A phenylalanine on one of the target's helices is the landmark of this site, an aromatic ring with charged residues scattered around it. The target is a 2'-5' RNA ligase from Caulobacter, possibly just one domain of it, and the binder is a 120-residue nanobody.

Target sequence: MPDTLQLGLPGLESPTPTDRLMFLLYPDRRTAERIALEAARLKRASGLAGPLLQTGRLHITLHHLGDYAGLPNDIVSKGRFAGDAVEAGAFEVVFDRAASFANRSGNNPFTLQGGEGIQPLIAFQKALGEKMAGAALRPDRSFTPHITLLYDRQVMPEQAITPISWTVSRFALVQSKLGRTQHIVLREWDLG

Starting nanobody: EVQLVESGGGLVQPGGSLRLSCAASGFTFSKSNMAWFRQAPGKEREFVAESAPSGSTYYGASVVGRFTMSRDDSKNTVYLQMNSLRAEDTAVYYCAAPVRDSSGRGNIYWGQGTLVTVSS

Folding the sequences together gives this model.
Amino acid sequence: MPDTLQLGLPGLESPTPTDRLMFLLYPDRRTAERIALEAARLKRASGLAGPLLQTGRLHITLHHLGDYAGLPNDIVSKGRFAGDAVEAGAFEVVFDRAASFANRSGNNPFTLQGGEGIQPLIAFQKALGEKMAGAALRPDRSFTPHITLLYDRQVMPEQAITPISWTVSRFALVQSKLGRTQHIVLREWDLG
Amino acid sequence: EVQLVESGGGLVQPGGSLRLSCAASGFTFSKSNMAWFRQAPGKEREFVAESAPSGSTYYGASVVGRFTMSRDDSKNTVYLQMNSLRAEDTAVYYCAAPVRDSSGRGNIYWGQGTLVTVSS
Repeated sequence: MPDTLQLGLPGLESPTPTDRLMFLLYPDRRTAERIALEAARLKRASGLAGPLLQTGRLHITLHHLGDYAGLPNDIVSKGRFAGDAVEAGAFEVVFDRAASFANRSGNNPFTLQGGEGIQPLIAFQKALGEKMAGAALRPDRSFTPHITLLYDRQVMPEQAITPISWTVSRFALVQSKLGRTQHIVLREWDLG
Repeated sequence: EVQLVESGGGLVQPGGSLRLSCAASGFTFSKSNMAWFRQAPGKEREFVAESAPSGSTYYGASVVGRFTMSRDDSKNTVYLQMNSLRAEDTAVYYCAAPVRDSSGRGNIYWGQGTLVTVSS
């Protein structure tokens, strides 16, 4: 992760980040439960060893706003400003496959992914990115929508699943306490 | 239609003070976040301050302790009191609001800006 603090200053050591700021969305409770059941089935069928993410932790990361040693007011204010400017409109998503991303650390996320059914999500992430740029934030330049189910040493090839779909009707600005497995919702927006 | 009109910019010596105003219309001011941004020549637009409807205010690190943002909902106006001004505060100052238009589209609306020059 690039450090957003002033690493280029002579003689100054960069503090270890403690907080990650993100835009993300959570599936609704019923959908999150459906994903959790499918995750358990896939873990069992694939012989994966990693623990399942808790149902309440299932999410899609839309934009990473940075890692900080304490969140600066300006980055959080810009995040709120960008989110406030987003057009309200709920949209449907469909996740219809599972696959791992290969990670250099060997701690590989096994994820739900999609094809045509996630195109509205890609469009939404781009629209949010435009509002971020308008608020002097740097949006993510690339986006591969996914829901992490677990981490494992094994890398699973893409496999079809019974599709999971729902209406996305909210998104959030979230502070993640690095190393504490804790998300703090700073602000939420309804989409319709 | 949403309009934001800044005023109060000008030339001031280092250590001096200025008060900027931004008159807003065309939206429900009392329910909207309002912000000040600035842009110095050759630089990207920089966050200065935010005033939330709740009464909370937030400041950029470069201005905290020197600038004070306030709002008057009865006049649909936000203010930026700038004290202990420095040469690096020289910029065009913009008022901004994240507001939905009549078609339901959210946008960030910007005023035309007011120039603040801090020079001896």

Numbering runs sequentially along each chain, with no antibody scheme applied. All the structures and outcomes here are computed predictions, and real binding may differ.

That phenylalanine is the target's F81, and the starting nanobody surrounds it with N33, A35, A96, P98 and I108. Every mutation below is made in the nanobody, and each mutant is compared with the baseline, meaning the best design up to that point.

N107T changes a CDR3 asparagine that hydrogen bonds to the target's K131. If this mutation is made, the nanobody is predicted to bind worse, so the baseline stays. The mutant has no reliable docked position. Threonine is shorter and branches near the backbone, so it may not stand in for the amide.

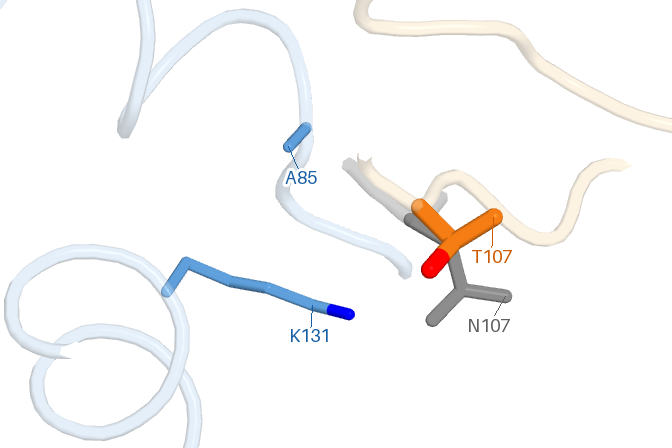
N107T near the target's A85 and K131, with the old side chain in gray, the new one in orange and target residues in blue. In every panel, a dashed line is a polar contact in that particular model; the text goes by what most predictions agree on, which may be fewer bonds.

Next is A97S, at a CDR3 alanine that only grazes the target's F81. Predicted binding is essentially unaffected, and the mutation is not kept. Serine grazes the ring just as alanine does, while the nanobody's E50 stops packing against the target's S77. The added hydroxyl seems to find nothing useful to do.

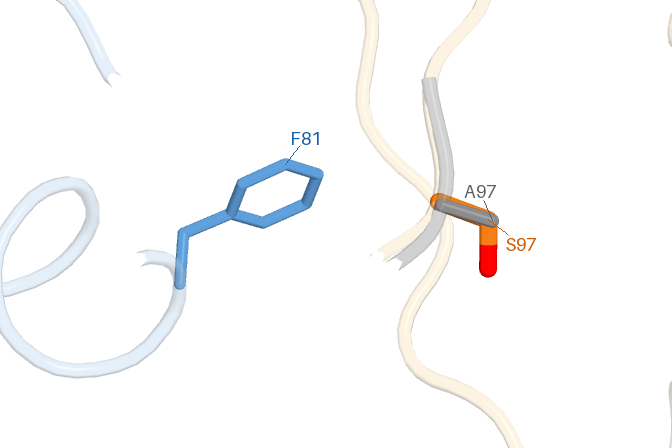
A97S beside the target's F81.

Y59H and I108Y come as a pair. Y59, in CDR2, brushes the target's N73, while I108, in CDR3, lies against its F81, A85, G134 and A135. Together they leave the nanobody a much weaker predicted binder, and both are dropped. No convincing complex emerges. I suspect tyrosine is too bulky for the shallow nonpolar patch under I108, but the two mutations cannot be judged separately.

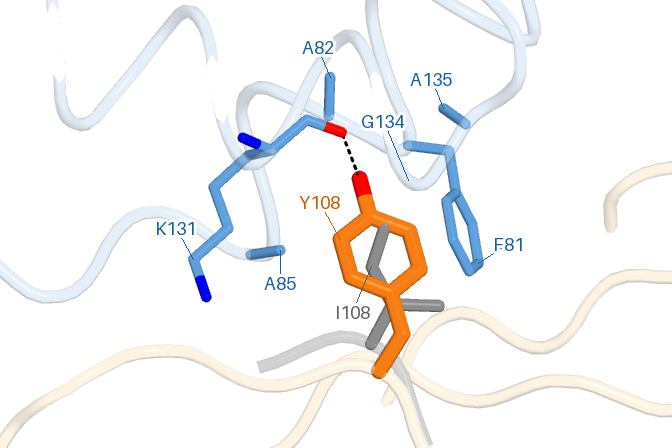
I108Y among the target's F81, A82, A85, K131, G134 and A135.

A96L enlarges a CDR3 alanine whose methyl group rests on the target's F81. With leucine there, the nanobody is expected to bind far worse, and alanine stays. The mutant cannot be placed on the target with any confidence. Leucine suits a phenyl ring chemically, so the likelier problem is lack of room.

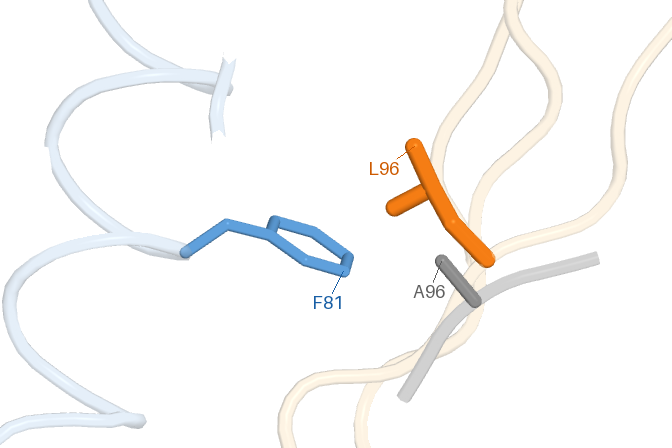
A96L next to the target's F81.

A96Y tests an aromatic side chain at the same contact between alanine and the target's F81. Predicted binding is sharply diminished, and the baseline holds. Again the docking is uncertain. With both an aliphatic and an aromatic replacement doing badly, the simplest reading is that a large side chain takes up space the target's ring needs.

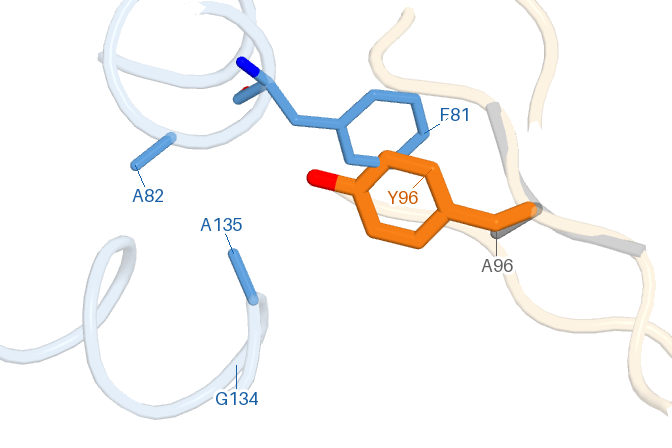
A96Y laid onto the earlier design's pose, with the target's F81, A82, G134 and A135.

R100T replaces a CDR3 arginine that makes only glancing contact with the target's V86. It leaves the nanobody a much stronger predicted binder and becomes the baseline. T100 hydrogen bonds to the target's E87, although the nanobody's R105 no longer packs on E87 and its N107 loses the bond to the target's K131. The gain plausibly comes from trading a side chain that is nearly idle in this loop arrangement for one that engages the glutamate.

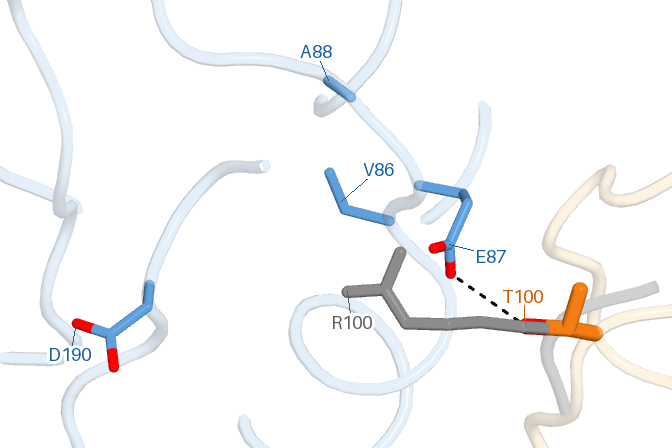
R100T with the target's V86, E87, A88 and D190.

F29V shrinks a CDR1 phenylalanine that has no consistent contact with the target. If it is made, modelled binding gets worse, so F29 is retained. Valine makes no lasting contact either, and the nanobody's E50 loses its packing on the target's S77. The contacts explain little here. A phenylalanine at this position commonly tucks into the fold and supports CDR1, so the effect may be indirect.

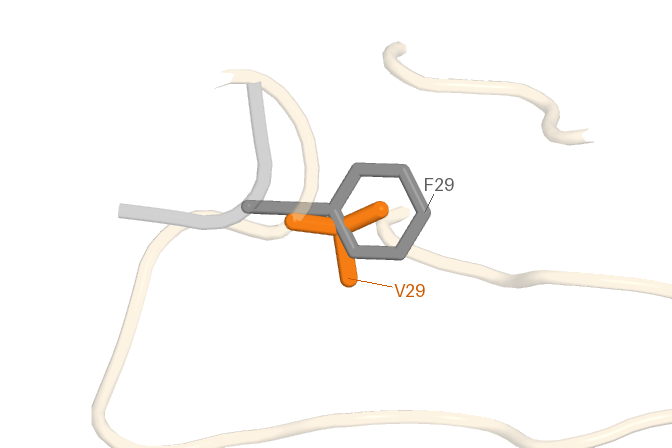
F29V, with no target residue close enough to be drawn.

G106A adds a methyl group to a CDR3 glycine whose backbone hydrogen bonds to the target's K131. Computed binding is greatly diminished, and the baseline is unchanged. A106 packs against the target's E87, but the backbone bond to K131 disappears, as does the bond from the nanobody's T100 to E87. In this version of the loop, the new packing apparently costs more in hydrogen bonding than it returns.

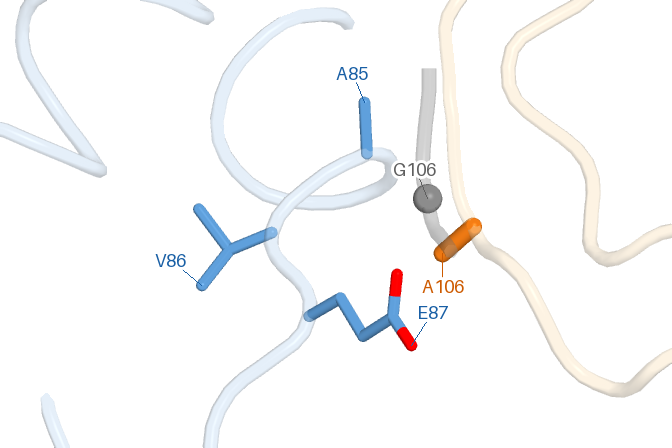
G106A alongside the target's A85, V86 and E87.

E50R and Y58H are made together in CDR2. E50 forms a salt bridge with the target's R80 and both packs on and hydrogen bonds to its S77, while Y58 lies against R80. The pair leaves the nanobody a far weaker predicted binder and is discarded. The mutant finds no dependable binding position. Putting an arginine opposite R80 would turn attraction into repulsion, though the smaller ring at 58 could share the blame.

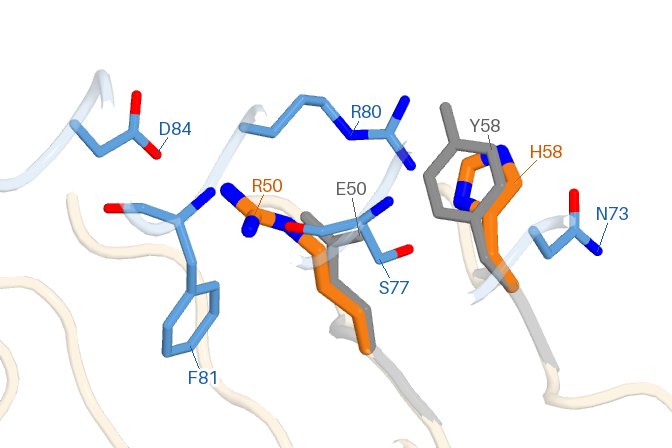
E50R and Y58H laid onto the earlier design's pose, with the target's N73, S77, R80, F81 and D84.

P98V alters a CDR3 proline that sits against the target's F81, D84 and A85. With valine there, the nanobody is predicted to bind much worse, and the mutation is set aside. No trustworthy complex is obtained. Valine may give up the backbone restraint of proline without adding enough packing to compensate.

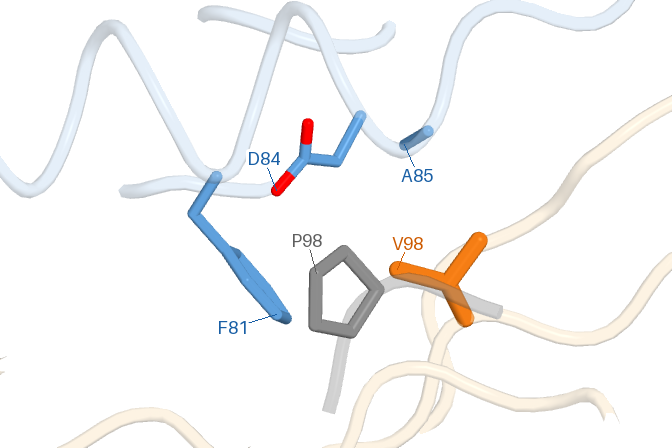
P98V facing the target's F81, D84 and A85.

P98I puts isoleucine in place of that same proline, over the target's F81, D84 and A85. Predicted binding is enhanced, and this mutant becomes the baseline, now carrying T100 and I98. Isoleucine touches the same target residues, but the interface shifts around it. The nanobody's F37 gains packing on F81, and its R45 and F47 gain backbone hydrogen bonds to the target's K78 and D74, respectively. In exchange, N33 stops packing on F81, F47 stops packing on D74, and E50 loses its hydrogen bond to the target's S77. Isoleucine's extra carbon may fill the space better than valine and seat the framework more favorably, though the contacts do not fully explain so wide a gap between similar residues.

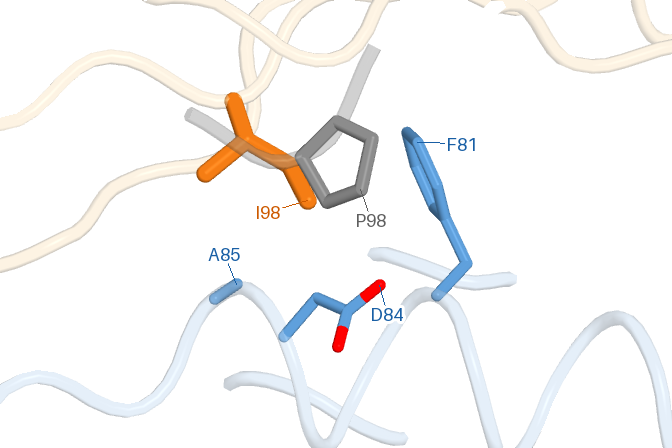
P98I facing the target's F81, D84 and A85.

R105G removes a CDR3 arginine that now sits close to the target's K131, positive charge beside positive charge. It leaves the nanobody a much weaker binder in the prediction, so R105 stays. Glycine just skims the target's E87, and the nanobody's N107 regains its hydrogen bond to K131. Relieving a repulsion and adding a bond do not account for this outcome. Perhaps a second glycine beside G106 makes the loop too floppy.

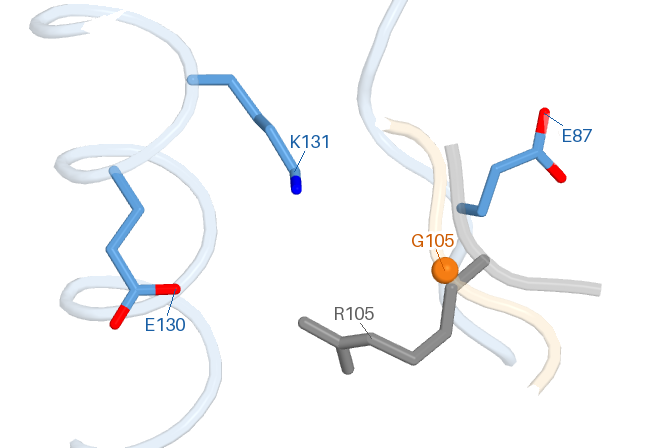
R105G near the target's E87, E130 and K131.

Y58W enlarges the CDR2 tyrosine that lies against the target's R80. If it is made, the nanobody is expected to bind far worse, and tyrosine is kept. Tryptophan still packs on R80, but across the interface the nanobody's I108 loses contact with the target's A135. Either ring can pair well with arginine, so the larger one may be tilting the nanobody slightly out of place.

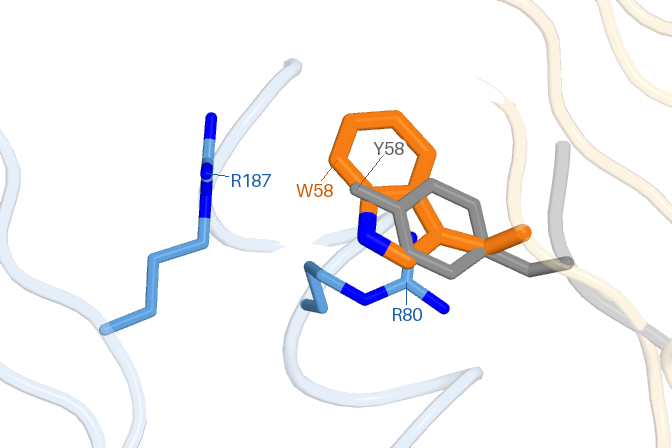
Y58W with the target's R80 and R187.

N107T is tested again on the current baseline, where the asparagine only lightly touches the target's A85 and K131. Modelled binding is strongly diminished, and N107 remains. Threonine keeps just a faint contact with K131. Since the mutation hurts whether or not the asparagine is bonded to that lysine, a branched side chain here may disfavor the loop's bound shape.

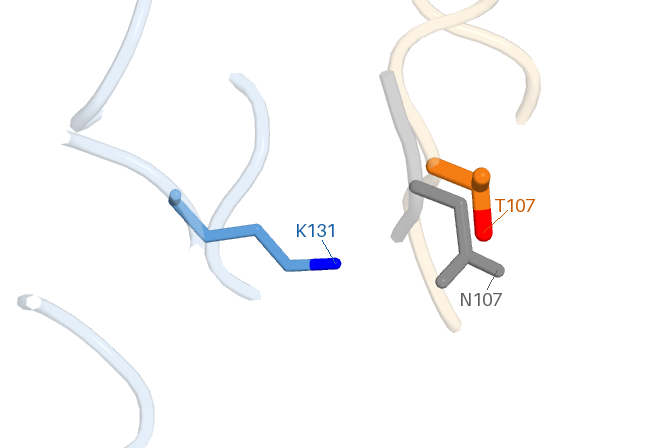
N107T beside the target's K131.

T100R and G106A are combined in CDR3. In the baseline, T100 hydrogen bonds to the target's E87, and the backbone of G106 bonds to its K131. The pair leaves the nanobody a stronger predicted binder, and both mutations are kept. R100 now packs on E87, forms a salt bridge with it and hydrogen bonds to the backbone of the target's D84. A106 packs on the target's A85 and E87 while preserving the backbone bond to K131, and the nanobody's N107 bonds to K131 again.

Earlier, arginine at 100 fared worse than threonine, and alanine at 106 fared worse than glycine, but both comparisons had proline at 98. With I98 present and both residues in place together, the loop probably sits so that the arginine can reach the glutamate. Neither mutation is tested alone on this baseline, so neither gets sole credit.

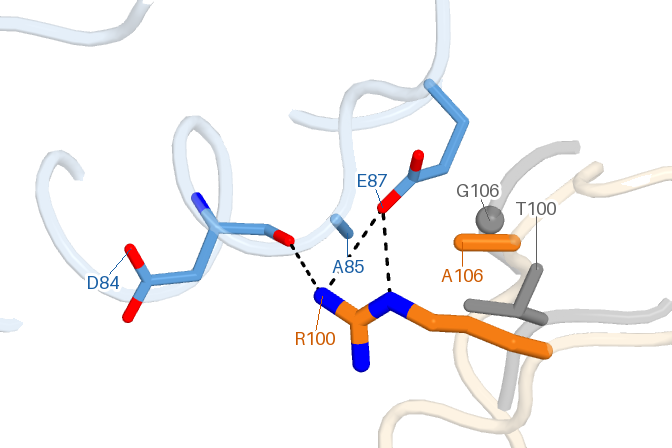
G106A and T100R with the target's D84, A85 and E87.

That double mutant is the best design overall, with a confidently modelled interface and far better predicted binding than the start. Because position 100 has returned to arginine, the net changes are just P98I and G106A.

Final nanobody: EVQLVESGGGLVQPGGSLRLSCAASGFTFSKSNMAWFRQAPGKEREFVAESAPSGSTYYGASVVGRFTMSRDDSKNTVYLQMNSLRAEDTAVYYCAAIVRDSSGRANIYWGQGTLVTVSS

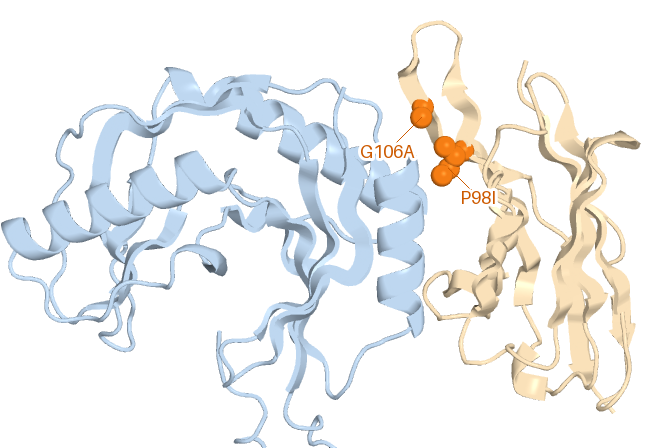
The whole final complex, with the target in pale blue, the nanobody in pale orange and the side chains that differ from the start as orange spheres.

For this target, the predictions favor a closely fitted nonpolar pocket around F81. The nanobody builds it mainly from A35, F37, A96, I98 and I108, with I108 also covering the target's A85, G134 and A135. Position 96 does best small, and position 98 prefers isoleucine to proline, with valine well behind both.

Around that pocket, the favored design answers the target's charges. Its R80 gets an acid at nanobody position 50 and a tyrosine at 58, and its D84 gets a hydrogen bond from N33. Its E87 gets a polar partner at 100, either threonine or, alongside I98 and A106, arginine. Its K131 bonds to the nanobody's N107 and the backbone at 106. The framework adds backbone bonds to the target's N73, D74 and K78, plus a salt bridge from E44 to the target's R138.

The predictions argue against bulk at nanobody position 96, tryptophan at 58, threonine at 107, glycine at 105 and valine at 29, and against the pairs E50R with Y58H and Y59H with I108Y. They also favor choosing the CDR3 residues at 98, 100 and 106 together, since a side chain that hurts in one version of this loop can belong to the best design in another.